Mutating an antibody Fv against a zinc ribbon protein

The target was the viral late gene transcription factor 3 zinc ribbon domain-containing protein from an unclassified Lysinibacillus.

Target sequence (residues cited without a prefix): MKISEAYGKVIIDGFEFYGQLEENKFCSQCKSNLVYYEKFDTYFCPKCNSWTESKCSDSHCKYCPNRPEYPLPLK

Starting Fv (heavy chain H: and light chain L:, each numbered sequentially): VH: EVQLVESGGGLVQPGGSLRLSCAASGFSISSYAMHWVRQAPGKGLEWVASIKARTGRTYYADSVKGRFTISADTSKNTAYLQMNSLRAEDTAVYYCAREGSDVDDTSFEYWGQGTLVTVSS VL: DIQMTQSPSSLSASVGDRVTITCRASQSEGFEFAWYQQKPGKAPKLLIYSATTLQSGVPSRFSGSRSGTDFTLTISSLQPEDFATYYCQQSNPYLSTFGQGTKVEIK

All structures and outcomes described here were computed predictions, not measurements.

The first mutant, H:K52D/H:R57T/H:V103F, sharply decreased predicted affinity. In the starting design, H:K52 and H:R57 formed salt bridges with E38 and E22, respectively, while H:V103 lay against K39, F40 and N66. The mutant could not be placed reliably on the target, so its contacts were unknown. Removing two positive charges and putting a carboxylate near E38 and D41 probably suited this acidic surface poorly, although the bulkier phenylalanine may also have contributed.

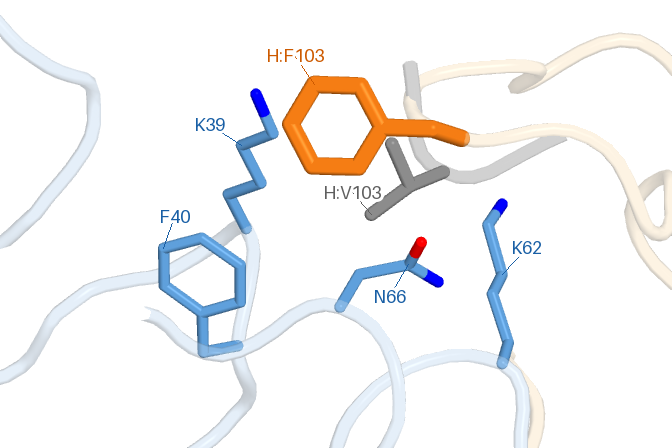
H:V103F overlaid on the earlier design's pose, with the old side chain in gray, the new one in orange and target residues K39, F40, K62 and N66 in blue. Dashes in these pictures mark polar contacts in a single prediction; only those that persist from model to model count as bonds in the text.

L:Y94S left predicted affinity about the same. The tyrosine had hydrogen-bonded to the backbone of G8 and G19 and rested against G8 and Y18, whereas serine made no lasting contact. These interactions were apparently dispensable, but with nothing gained, the starting design was kept.

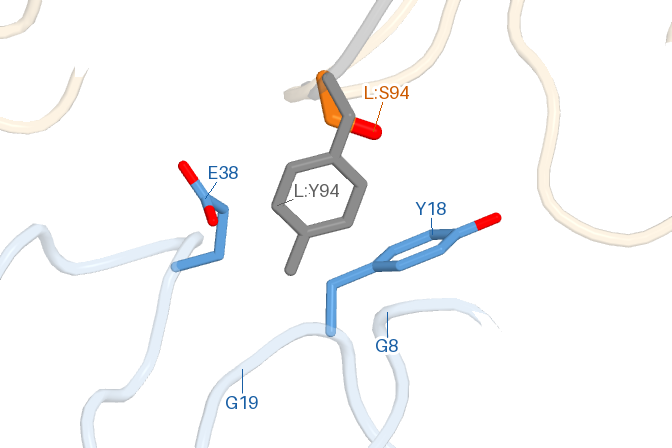
L:Y94S beside target residues G8, Y18, G19 and E38.

With H:E99D, predicted affinity increased. Aspartate kept the salt bridge and packing with K62 while giving up a hydrogen bond to Y63. The contacts alone did not explain the gain, though an acid shorter by one methylene may have fitted more easily beside the lysine. This mutant became the best design so far.

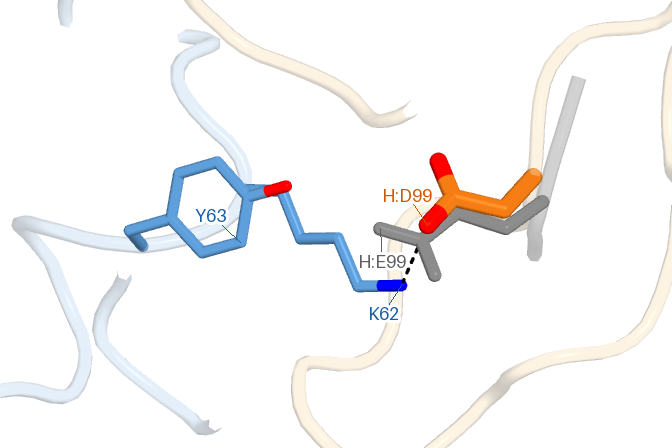
H:E99D with target residues K62 and Y63.

Adding H:T55K/H:D99W/L:N92V to that design decreased predicted affinity. H:K55 traded the threonine's hydrogen bond to D41 for a salt bridge with E53, and L:V92 packed against Y18, which the asparagine had only grazed. H:W99 still touched K62 but could not pair with its charge, and H:V103 lost its packing on K39, F40 and N66. The losses seemed to outweigh the gains, though no single mutation could be blamed.

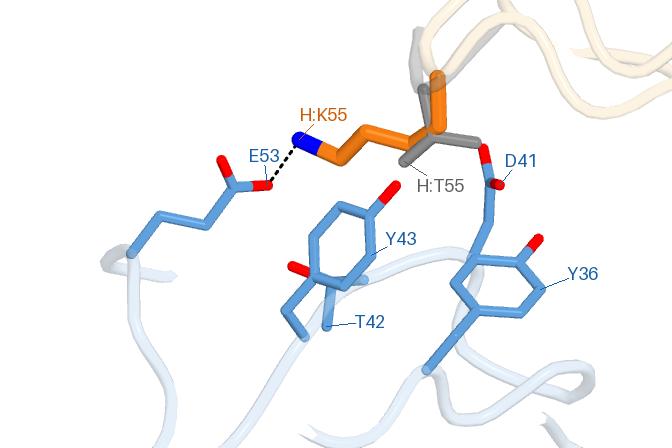
H:T55K among target residues Y36, D41, T42, Y43 and E53.

H:Y32H made little difference to predicted affinity and was set aside. The smaller histidine ring still lay against K62 but lacked the tyrosine's hydrogen bond to the H60 backbone, suggesting that this bond contributed little.

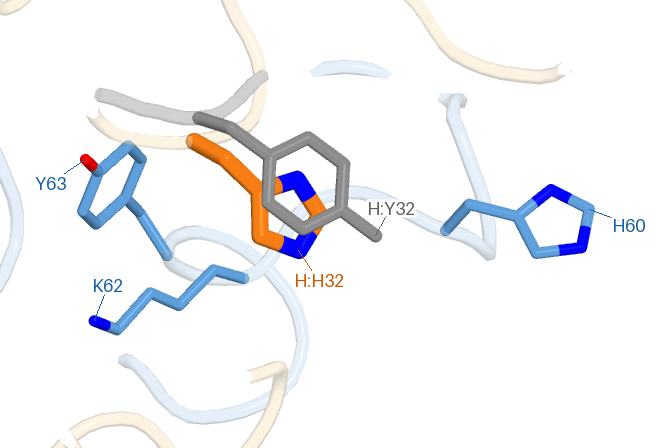
H:Y32H near target residues H60, K62 and Y63.

The combination H:Y32H/H:G100I/L:G30D increased predicted affinity. H:H32 behaved as before, and H:I100 kept the glycine's backbone hydrogen bond to K62. L:D30 retained a backbone hydrogen bond to Y18 and added packing and a salt bridge with K9, despite lying near the like-charged E16. Elsewhere, H:V103 gained contact with K62, and H:S31 lost its hydrogen bond to D58. Since H:Y32H alone had been neutral, the new charge pair or a loop stiffened by replacing glycine offered plausible explanations, but neither was tested separately. All three mutations joined H:E99D in the best design so far.

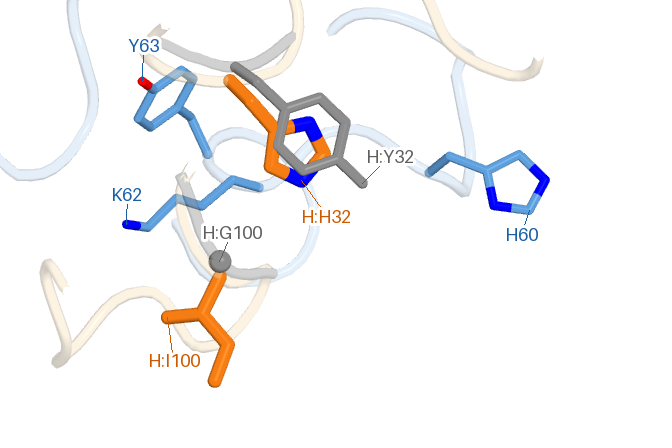
H:Y32H and H:G100I with target residues H60, K62 and Y63.

After H:T55S, predicted affinity was essentially unchanged. Serine preserved the hydroxyl group, the hydrogen bond to D41 and the packing on Y36. It no longer packed against D41, and neighboring H:R54 lost its bonds to that residue, at no evident cost. Threonine was retained.

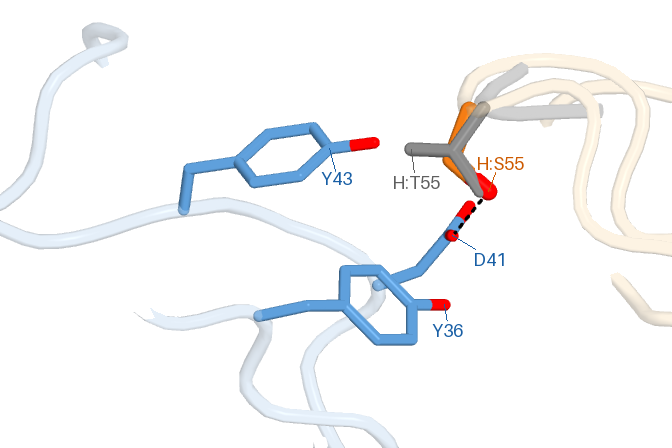
H:T55S beside target residues Y36, D41 and Y43.

H:S28T/H:A33K/H:T55S also left predicted affinity level and was not carried forward. H:T28, like the serine before it, only brushed D58, and H:S55 kept the bond to D41 without the threonine's packing. H:K33 preserved the alanine's hydrogen bond to Y63, probably because that bond came from the binder's backbone. H:K52 gained contacts with Y36 and Y63, to no net benefit.

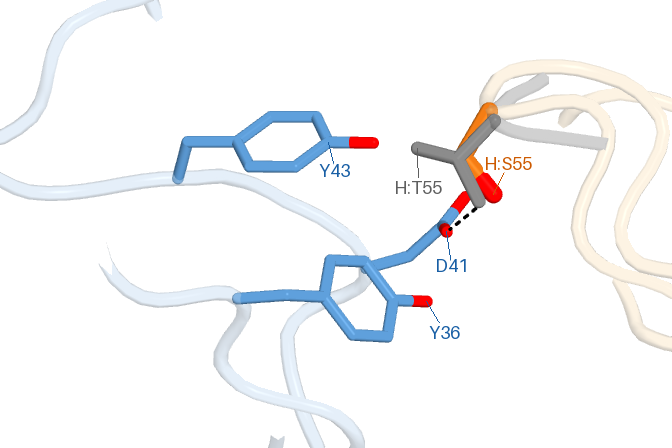
H:T55S from the triple mutant, with target residues Y36, D41 and Y43.

The reversion H:D99E decreased predicted affinity. Glutamate still formed the salt bridge with K62 but no longer packed against it, and H:V103 lost contact with K39, F40 and K62. Aspartate had now been favored in two backgrounds, which suggested that length mattered here even when charge was conserved.

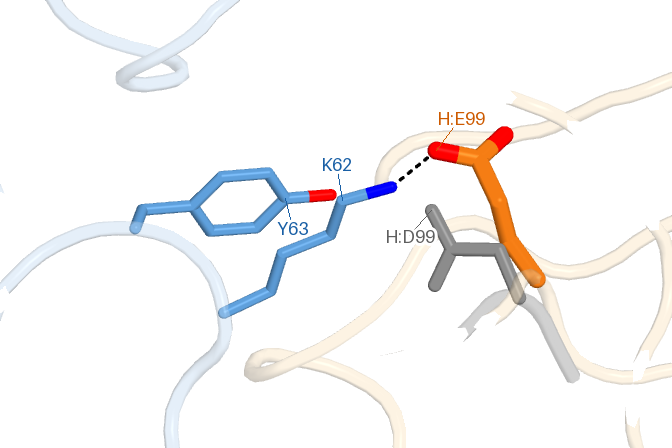
H:D99E with target residues K62 and Y63.

H:R54G lowered predicted affinity as well. Arginine had formed a salt bridge with D41 and hydrogen bonds to the backbone of F40 and D41, whereas glycine scarcely reached D41. Because the bonds to D41 had been lost harmlessly in H:T55S, the cost may have come from losing the F40 bond too, or from a more flexible loop.

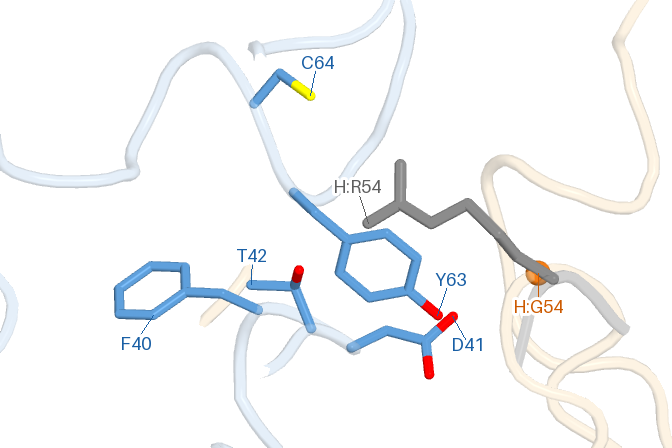
H:R54G near target residues F40, D41, T42, Y63 and C64.

For H:S28T/H:T55S/H:D99E, predicted affinity decreased. H:T28 stayed marginal, while H:S55 and H:E99 kept their polar bonds to D41 and K62 but lost their packing. H:V103 again came away from K39 and F40, and H:H32 from K62, although a few contacts formed elsewhere. H:D99E was the likeliest cause, since it had been unfavorable alone and the other two mutations had been tolerated together.

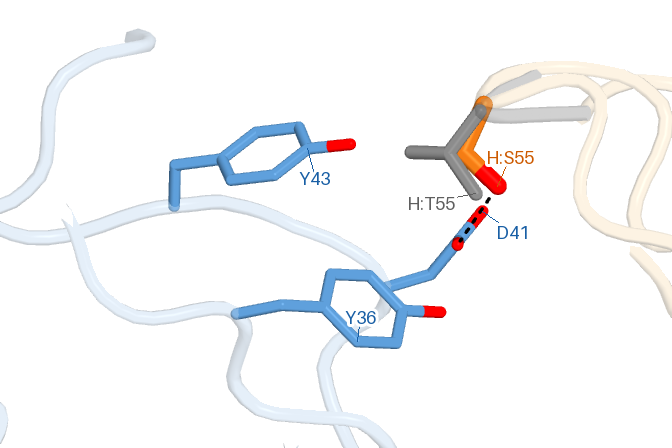
H:T55S in this combination, with target residues Y36, D41 and Y43.

H:R54K/H:R57G/H:V103F produced a large decrease in predicted affinity. H:K54 kept a hydrogen bond to the D41 backbone but lost the one to F40, and its salt bridge shifted to E53. H:G57 retained none of the arginine's contacts with Q20, E22 and Y36, while H:F103 still packed on K39, F40 and N66. The hydrogen bonds from H:A33 to Y63 and from H:Y59 to E38 also disappeared. Losing both arginines plausibly loosened the interface, but the phenylalanine's share could not be separated.

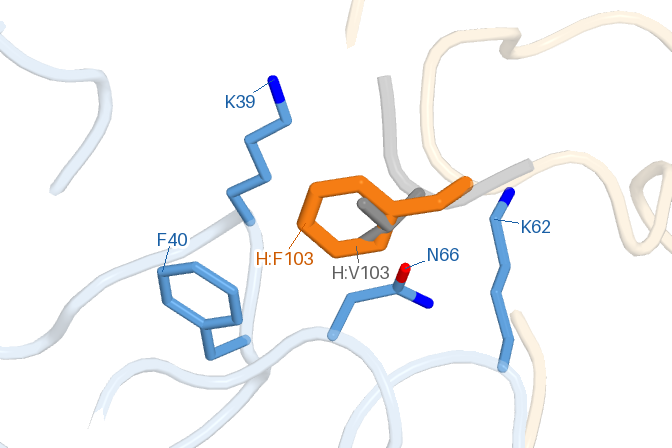
H:V103F among target residues K39, F40, K62 and N66.

With H:Y59Q/H:D99Q/L:N92Y, predicted affinity fell steeply. H:Y59 had hydrogen-bonded to E38 and packed against it, H:D99 had paired with K62, and L:N92 had hardly touched Y18. No dependable model of the mutant complex emerged, so the lost charge, the lost ring and the added bulk near Y18 all remained possible causes.

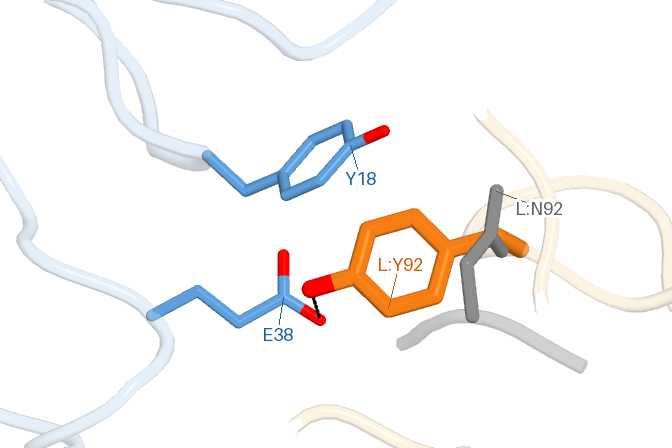
L:N92Y near target residues Y18 and E38.

H:S30A had no appreciable effect on predicted affinity and was not adopted. Serine and alanine both made only glancing contact with Y63, so the hydroxyl group probably offered the target little.

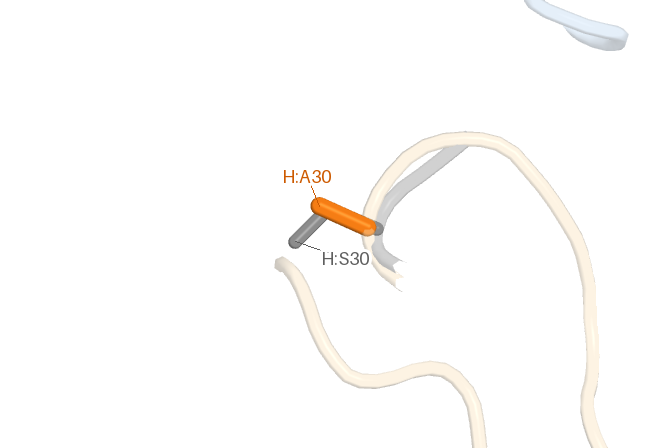
H:S30A, with no target residue close enough to be drawn.

H:K52H/H:I100E/L:Y94S greatly decreased predicted affinity. H:K52 had bonded to both the side chain and the backbone of E38, H:I100 had bonded to K62 through its own backbone, and L:Y94 had contacted G8, Y18, G19 and E38. The mutant's placement was too uncertain to assign new contacts. L:Y94S had been tolerated in the starting design, which pointed tentatively to the heavy-chain mutations. Histidine, mostly uncharged at neutral pH, would be a poor substitute for lysine beside E38.

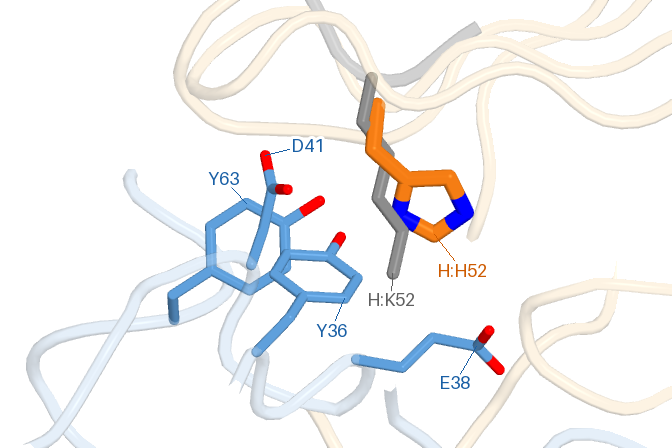
H:K52H among target residues Y36, E38, D41 and Y63.

H:R57S decreased predicted affinity. Arginine had hydrogen-bonded to Q20, paired with E22 and lain against Y36, whereas serine only skimmed Y36. H:Y59 also lost its hydrogen bond to E38. Both reach and positive charge therefore seemed useful at this position.

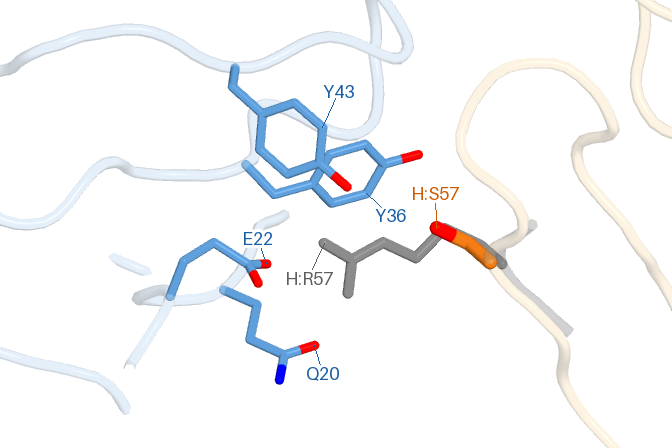
H:R57S with target residues Q20, E22, Y36 and Y43.

The best design overall was H:Y32H/H:E99D/H:G100I/L:G30D. Its predicted affinity was far higher than that of the starting design, and its interface was modelled with moderate confidence.

Final Fv: VH: EVQLVESGGGLVQPGGSLRLSCAASGFSISSHAMHWVRQAPGKGLEWVASIKARTGRTYYADSVKGRFTISADTSKNTAYLQMNSLRAEDTAVYYCARDISDVDDTSFEYWGQGTLVTVSS VL: DIQMTQSPSSLSASVGDRVTITCRASQSEDFEFAWYQQKPGKAPKLLIYSATTLQSGVPSRFSGSRSGTDFTLTISSLQPEDFATYYCQQSNPYLSTFGQGTKVEIK

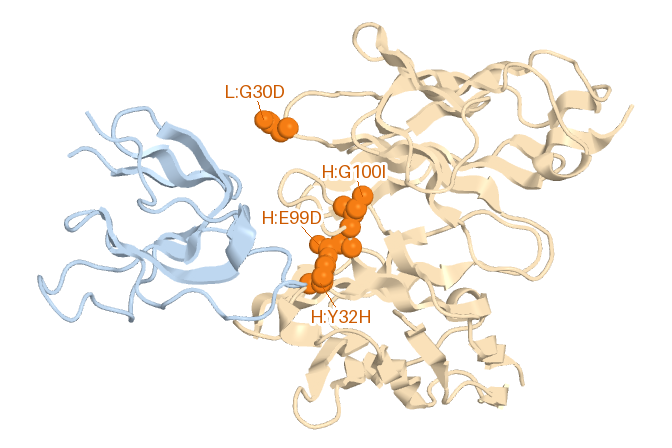
The whole final complex, with the target in pale blue, the binder in pale orange and the side chains that differ from the start as orange spheres.

Against this target, the predictions favored long, basic side chains in the second heavy-chain loop, facing E22, E38 and D41. Single mutants supported arginine at H:54 and H:57, while the evidence for H:K52 and for the nearby aromatic H:Y59 came only from combinations. Around K62, the predictions favored the short acid H:D99, surrounded by backbone hydrogen bonds and accompanied by H:V103 packing on K39 and F40. Isoleucine at H:100 and an aspartate facing K9 at L:30 were favored as part of a set with H:H32.

There was more latitude at H:28, H:30, H:32, H:33 and L:94, and either serine or threonine served at H:55. The predictions argued against shortening the arginines or lengthening the acid at H:99 and, less certainly, against removing the charge at H:52 or H:99 or placing phenylalanine at H:103.